# Mutating a minibinder against a Chatterjeevirus protein

The binder covers a patch of strands and loops on nucleotide reductase subunit C from Chatterjeevirus. This surface combines a tyrosine, a phenylalanine and a valine with several glutamates and lysines.

Target sequence: MGHYDCKHCGEYGWFGACPEGQAKEARLLKKRKEEDKINAKIALDALKEQQDANGDICVEDLSDDFELIEEGKWKQVGKYQFSESIVKHKKTGTFWSIERERSGDWYSDWYYGEATVTRVTPVVRTVQVTTWEALNE

Starting minibinder, 89 residues: GLEVEFPVLSEPQPPPHQKMMILRAGVQLLGALEEAGRGADVSQTIELPSSITDAQKRELRDALDRAMSDEGKKQELIDVLFRLVRAVQ

Here is the predicted structure of the unmutated complex.
Amino acid sequence: MGHYDCKHCGEYGWFGACPEGQAKEARLLKKRKEEDKINAKIALDALKEQQDANGDICVEDLSDDFELIEEGKWKQVGKYQFSESIVKHKKTGTFWSIERERSGDWYSDWYYGEATVTRVTPVVRTVQVTTWEALNE
Amino acid sequence: GLEVEFPVLSEPQPPPHQKMMILRAGVQLLGALEEAGRGADVSQTIELPSSITDAQKRELRDALDRAMSDEGKKQELIDVLFRLVRAVQ
Repeated sequence: MGHYDCKHCGEYGWFGACPEGQAKEARLLKKRKEEDKINAKIALDALKEQQDANGDICVEDLSDDFELIEEGKWKQVGKYQFSESIVKHKKTGTFWSIERERSGDWYSDWYYGEATVTRVTPVVRTVQVTTWEALNE
Repeated sequence: GLEVEFPVLSEPQPPPHQKMMILRAGVQLLGALEEAGRGADVSQTIELPSSITDAQKRELRDALDRAMSDEGKKQELIDVLFRLVRAVQ
């Protein structure tokens, strides 16, 4: 049986927070979600300003408002190439996936299409890897 | 073996996003084929635009199955992907 003071009202014995403390935490969470939506819109608008006339976003030439976290390599799918890069909008701290496509052949310049921008978040995962080694005596 | 699931998505996507989703799926499918060809067991969920019909998903799966059995049929999978890109434009 666990005992602790409620961090909202200080009364002994509450598990977690009292009803008033729970209501306060819910209001704070809602406020933080609204602030995140505003930050996401600010960042998205800034990304749209980085788009060229075709809607592409050149991740190698972003303004100083952005940090390139991961530059995706171009992968071939038939006559198209696809890449996915990750950038951070510095002022808001938001992370974004920028998917780019281009088409062309050996003898023509690349034609870049409209980039697709998706809000992302870093997720740290731990994986176990099995390897095989020679059996020593 | 290679197992691929095409989940049902409820929300429509704008045409440029649909094209991007199909290209991403193509990268994922070709990579999965390569891994399976090296003897790995691959299980993957690959999203397609909600506009892609069940018949189109079946055509894609049939092309994938043929490419698993015959390495020379990889181009057929690419051709199906191109038809899907054209269909969503």

All structures and outcomes here come from computational prediction, and none is measured. The binder meets the target through helices 1 and 3. Each variant mutates the current lead, the best binder so far, and residues belong to the binder unless marked as the target's.

## Glutamine in place of Pro16, glutamate in place of Gly31

Problem: In helix 1, Pro16 rests against target Glu114, while Gly31 has no steady partner. What do glutamine and glutamate do here?

Solution: The variant is predicted to bind better and becomes the current lead. Gln16 hydrogen-bonds to target Glu101 and the backbone of target Glu114, and Glu31 forms a salt bridge with target Lys75. Lys19 also gains packing against target Glu101. Either mutation could account for the gain by supplying a polar partner.

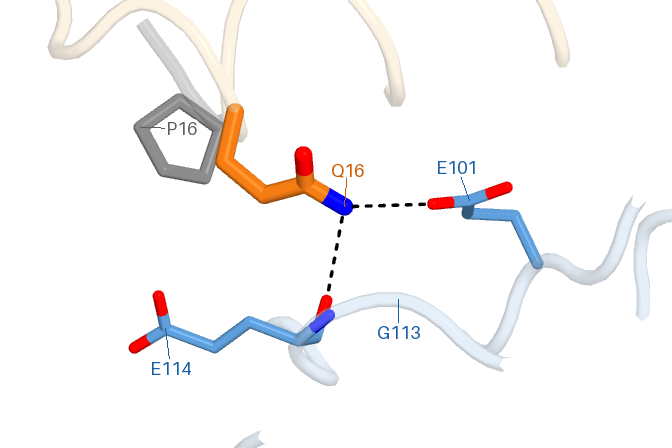
Glutamine in place of Pro16 near target Glu101, Gly113 and Glu114, with the old side chain gray, the new one orange and target residues blue. Only one of the repeated predictions is pictured each time, with dashes for its possible hydrogen bonds; the description keeps to bonds found in a majority of the models.

## Asparagine in place of Leu30

Problem: Leu30, in helix 1, only grazes target Gln76. Does a polar asparagine make a difference?

Solution: It is predicted to be strongly beneficial and is carried forward. Asn30 makes the same faint contact, so the contacts do not explain this large gain.

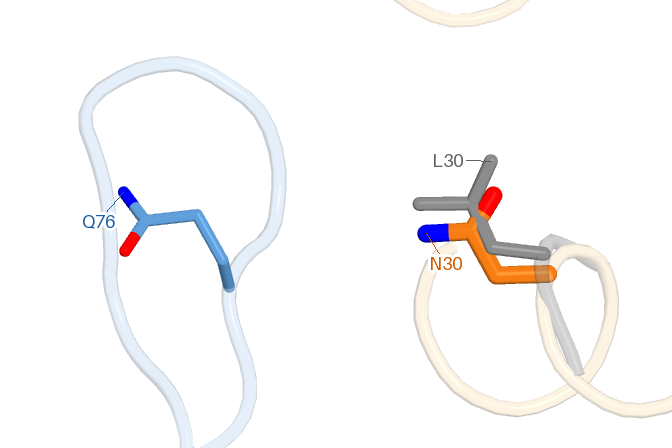
Asparagine in place of Leu30, beside target Gln76.

## Lysine in place of His17, glutamate in place of Phe82

Problem: His17 in helix 1 touches target Thr116, and the binder's Phe82 in helix 3 lies across target Val77, Gly78, Lys79 and Tyr80. How do charged replacements fare?

Solution: Together they are predicted to be helpful, and both join the current lead. Lys17 scarcely reaches target Thr116, and Val27 loses target Val77. Glu82 keeps contact with target Gly78 and hydrogen-bonds to the backbone of target Lys79. A carboxylate may suit this lysine-bearing loop, though this variant cannot separate the mutations.

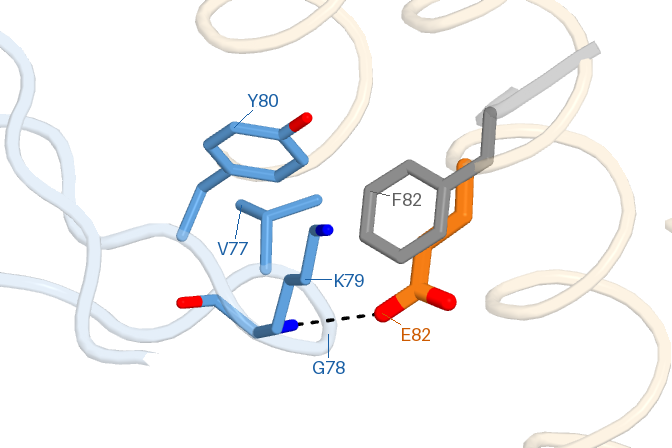
Glutamate in place of the binder's Phe82, with target Val77, Gly78, Lys79 and Tyr80.

## Lysine in place of Glu31, glutamine in place of Glu82

Problem: Glu31 pairs with target Lys75, and Glu82 bonds to the backbone of target Lys79. What follows from reversing the first charge and neutralizing the second?

Solution: This is predicted to be harmful, so the current lead stands. Gln82 retains the backbone bond, but Lys31 has no lasting contact, and Arg24 loses its salt bridge to target Glu84. The lost charge pairs are a plausible cause.

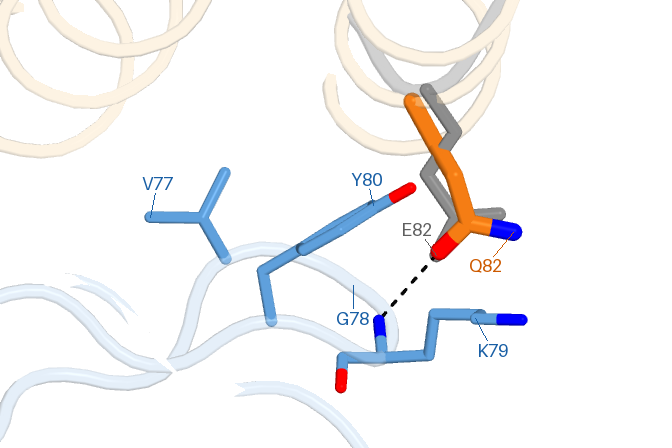
Glutamine in place of Glu82, near target Gly78 and Lys79.

## Histidine in place of Leu81

Problem: Leu81 in helix 3 leans on target Val77. What happens with a more polar ring?

Solution: The mutation is predicted to be neutral and is not kept. His81 hardly touches target Val77. Other contacts shift: Glu82 loses its backbone bond and Leu23 leaves target Phe82, while Val27 gains target Val77 and Lys17 gains target Thr116. The losses and gains may offset each other.

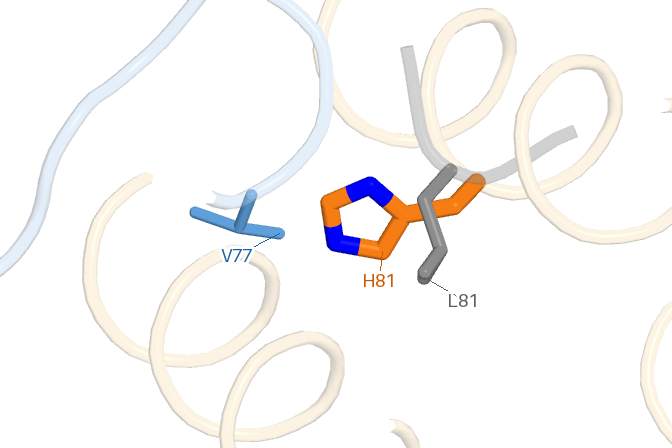
Histidine in place of Leu81, beside target Val77.

## Leucine in place of Met20, valine in place of Ile78

Problem: Met20 in helix 1 nestles among target Phe82, Glu99, Arg100, Glu101 and Thr116, and Ile78 in helix 3 brushes target Gly78. Do these hydrophobic exchanges matter?

Solution: They are predicted to be harmless, leaving the current lead unchanged. Leu20 reaches the same partners as methionine, and Val78 remains peripheral. Leucine's similar size and nonpolar character probably let it fill the same space.

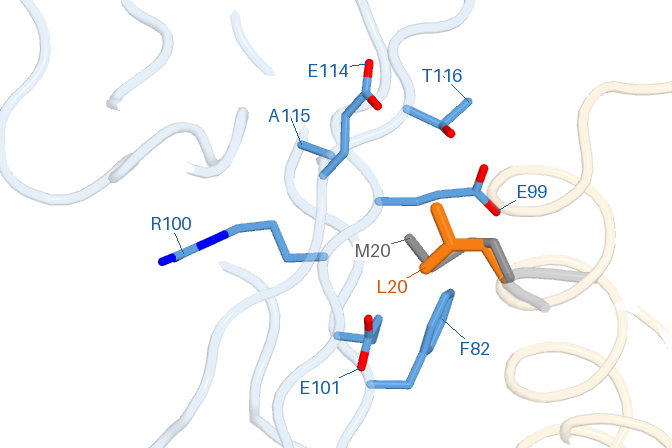
Leucine in place of Met20, among target Phe82, Glu99, Arg100, Glu101 and Thr116.

## Alanine in place of Val27, tyrosine in place of Leu81

Problem: Val27 in helix 1 contacts target Lys75 and Phe82, and Leu81 contacts target Val77. What if the first shrinks and the second grows?

Solution: The predicted effect is neutral, and neither mutation is retained. Ala27 keeps only target Lys75, while Tyr81 still meets target Val77. Both positions seem tolerant of size changes, although compensation is possible.

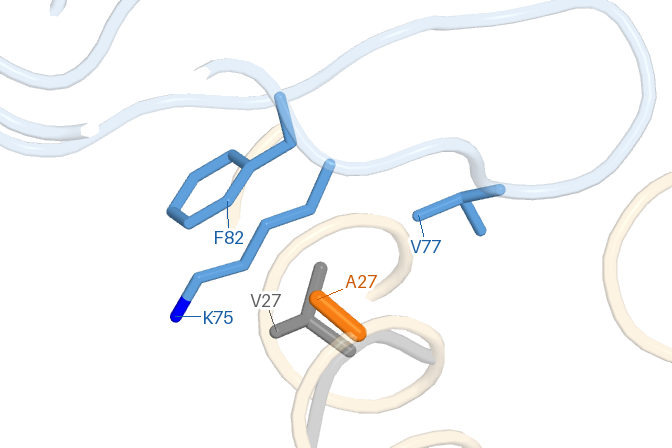
Alanine in place of Val27, with target Lys75, Val77 and Phe82.

## Isoleucine in place of Val85

Problem: Val85 in helix 3 sits against target Tyr80. What does isoleucine's extra carbon do?

Solution: Binding is predicted to be about the same, so valine stays. Ile85 meets the same ring, and Glu82 slips away from target Gly78. The added bulk apparently finds little more to cover.

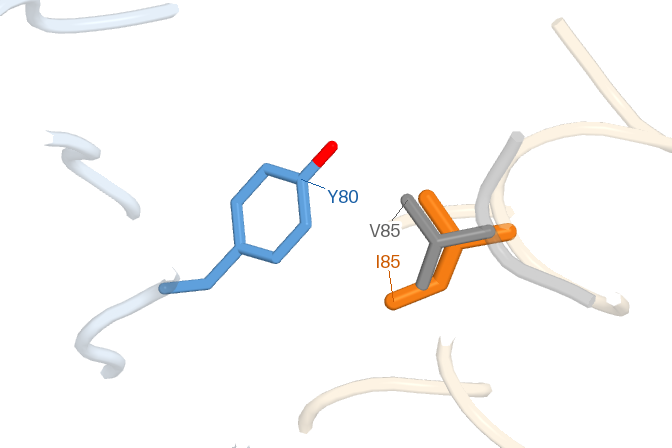
Isoleucine in place of Val85, beside target Tyr80.

## Valine in place of Leu23, tyrosine in place of Glu82

Problem: Leu23 in helix 1 touches target Val77, Tyr80, Phe82 and Glu101, while Glu82 meets the target loop at Gly78 and Lys79. How do a shorter valine and an aromatic tyrosine perform?

Solution: The variant is predicted to bind far worse and is dropped. It has no reliable modelled placement, so its contacts cannot be read. Valine may underfill the hydrophobic patch, and tyrosine may forfeit the loop hydrogen bond.

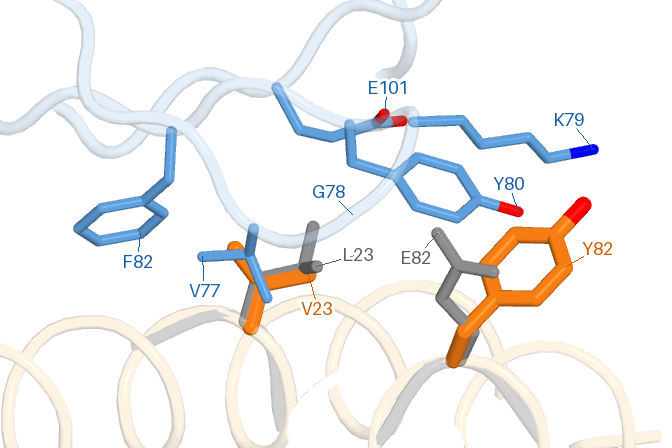
Valine in place of Leu23 and tyrosine in place of Glu82, laid onto the earlier pose near target Val77, Lys79, Tyr80 and Phe82.

## Arginine in place of Gln16, leucine in place of Met20

Problem: Gln16 bonds to target Glu101 and the backbone of target Glu114, and Met20 lies between target Phe82 and Thr116. What does a positive charge at 16 do alongside leucine at 20?

Solution: The pair is predicted to be strongly deleterious and is set aside. Arg16 forms a salt bridge with target Glu114 but lacks glutamine's hydrogen bonds. Leu20 keeps methionine's partners and adds target Ala115. Since leucine is tolerated in the earlier pairing, arginine is the likelier cause, suggesting that a salt bridge cannot replace those bonds.

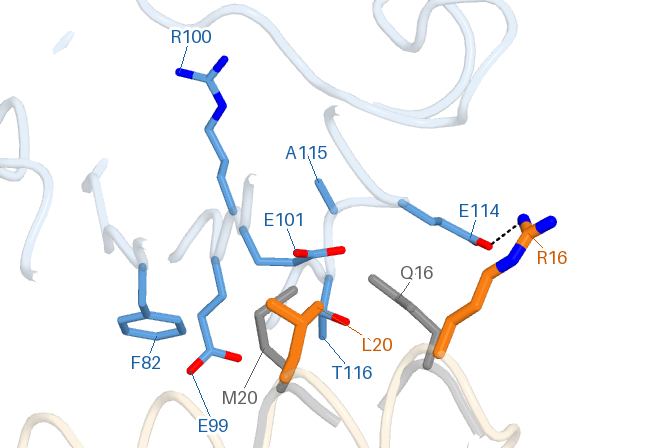
Arginine in place of Gln16 and leucine in place of Met20, with target Phe82, Glu101, Glu114 and Ala115.

## Tyrosine in place of Arg24, threonine in place of Glu82

Problem: Arg24 in helix 1 lies on target Phe82 and forms salt bridges with target Glu84 and Glu99. Glu82 bonds to the target loop. How do uncharged replacements compare?

Solution: They are predicted to destabilize the complex greatly and are not adopted. Tyr24 keeps the aromatic contact without the salt bridges, and Thr82 only skims target Gly78. Arg86 also comes near target Lys79, a like charge. Lost polar contacts and added repulsion could all contribute.

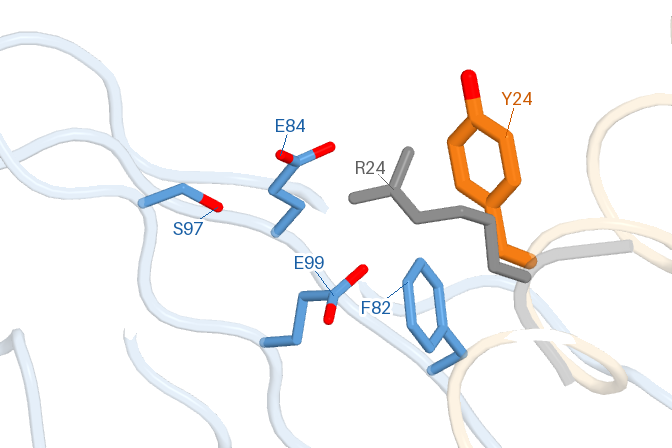
Tyrosine in place of Arg24, with target Phe82, Glu84, Ser97 and Glu99.

## Histidine in place of Lys17

Problem: Lys17 makes only glancing contact with target Thr116. What does restoring the starting histidine do?

Solution: The reversal is predicted to be neutral, and lysine remains. His17 settles against target Thr116, while Arg24 loses its bridge to target Glu84 and Arg86 approaches target Lys79, so those shifts seem tolerable. The result also points to Glu82 as the source of the gain it earlier shares with Lys17.

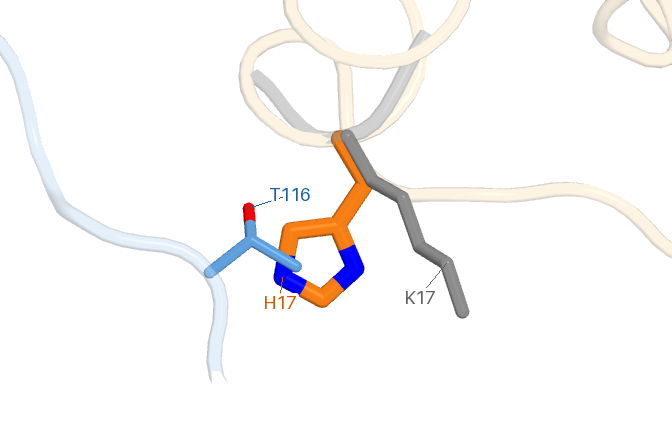
Histidine in place of Lys17, beside target Thr116.

## Tyrosine in place of Leu23, isoleucine in place of Val27

Problem: Leu23 covers target Val77, Tyr80, Phe82 and Glu101, and Val27 meets target Lys75 and Phe82. What comes of enlarging both?

Solution: Far worse binding is predicted, and the current lead holds. Tyr23 keeps leucine's partners and hydrogen-bonds to target Glu101, and Ile27 adds target Val77. However, Lys19 no longer rests on target Tyr80 and Glu101. The extra bulk may crowd the patch and displace this neighbor.

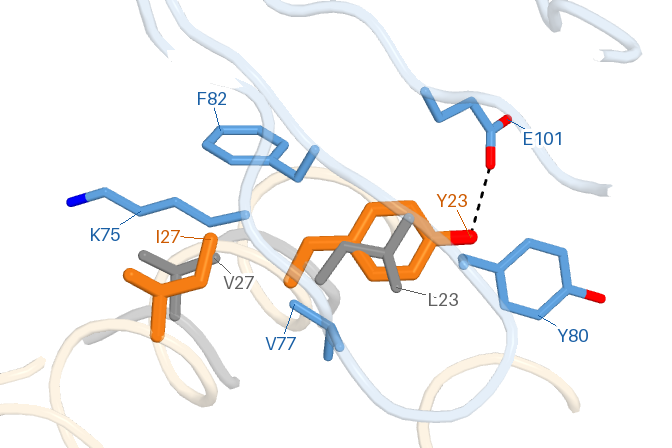
Tyrosine in place of Leu23 and isoleucine in place of Val27, with target Lys75, Val77, Tyr80, Phe82 and Glu101.

## Arginine in place of Gln16, tyrosine in place of Arg24

Problem: Gln16 engages target Glu101 and Glu114, and Arg24 pairs with target Glu84 and Glu99. What if helix 1 gains arginine at one site and gives it up at the other?

Solution: This is predicted to be very harmful and is discarded. No trustworthy arrangement of the complex emerges. Each mutation also appears in another much poorer variant, consistent with a need for the original polar contacts.

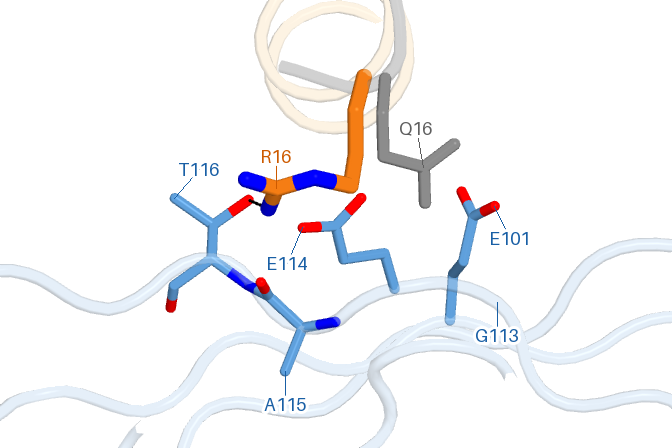
Arginine in place of Gln16, near target Glu101, Glu114 and Thr116.

## Histidine in place of Gln16, arginine in place of Met20

Problem: Gln16 hydrogen-bonds to target Glu101, which Met20 also touches along with target Phe82 and Glu99. How do histidine and arginine fare among these acids?

Solution: The variant is predicted to bind much worse and is not kept. His16 touches target Glu114 without hydrogen bonding. Arg20 forms a salt bridge with target Glu101 and hydrogen-bonds to target Thr116 and the backbone of target Glu114. These bonds may not repay the loss of glutamine's bonds or the cost of stripping water from a charged group.

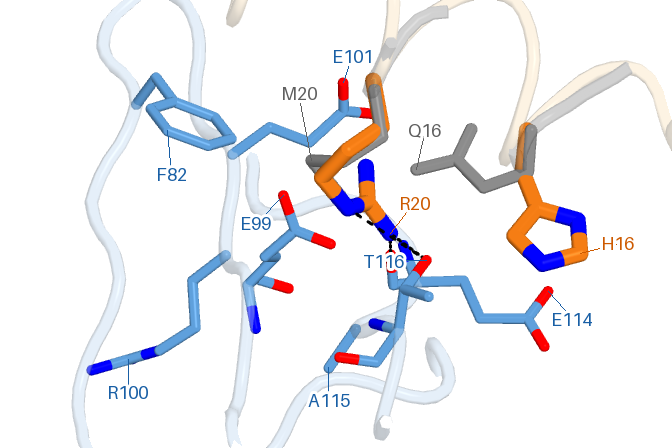
Histidine in place of Gln16 and arginine in place of Met20, with target Phe82, Glu99, Glu101, Glu114 and Thr116.

## Leucine in place of Gln16, histidine in place of Glu82

Problem: Gln16 and Glu82 bond to the target's backbone at Glu114 and Lys79, respectively. What is the effect of leucine and histidine?

Solution: The pair is predicted to be highly deleterious and is rejected. The binder's placement is too uncertain to assign contacts. Leucine's side chain cannot hydrogen-bond, and histidine may be a poor substitute for a carboxylate, so either could be responsible.

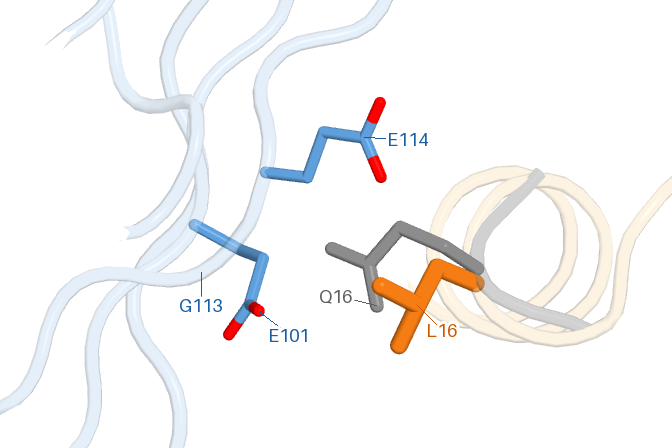
Leucine in place of Gln16, laid onto the earlier pose near target Glu101, Gly113 and Glu114.

## The best design and what the target favors

The best design carries Gln16, Lys17, Asn30, Glu31 and Glu82, and is predicted to bind far better than the start.

Final sequence: GLEVEFPVLSEPQPPQKQKMMILRAGVQLNEALEEAGRGADVSQTIELPSSITDAQKRELRDALDRAMSDEGKKQELIDVLERLVRAVQ

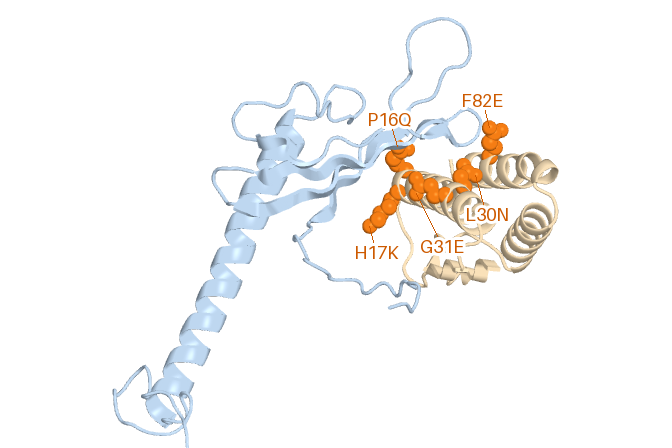
The final complex, with the target pale blue, the binder pale orange and side chains that differ from the start as orange spheres.

The predictions favor medium-sized hydrophobic residues at the center of the interface: methionine or leucine at 20, and leucine at 23 over target Val77, Tyr80 and Phe82. Around them, they favor matched polar groups: glutamine at 16 for target Glu101 and the Glu114 backbone, arginine at 24 for target Glu84 and Glu99, glutamate at 31 for target Lys75, and glutamate at 82 for the target's Lys79 backbone. Asparagine is strongly preferred to leucine at 30, for reasons the contacts do not reveal. Positions 17, 78, 81 and 85 tolerate the alternatives tried, and 27 accepts alanine.

The predictions disfavor variants that replace Gln16 or Arg24, shrink or enlarge Leu23, or put a positive charge at 20 or 31. These cautions rest on paired mutations, so each position's share is uncertain. Even on this glutamate-rich surface, a new salt bridge or hydrogen bond does not ensure better predicted binding when existing contacts are lost.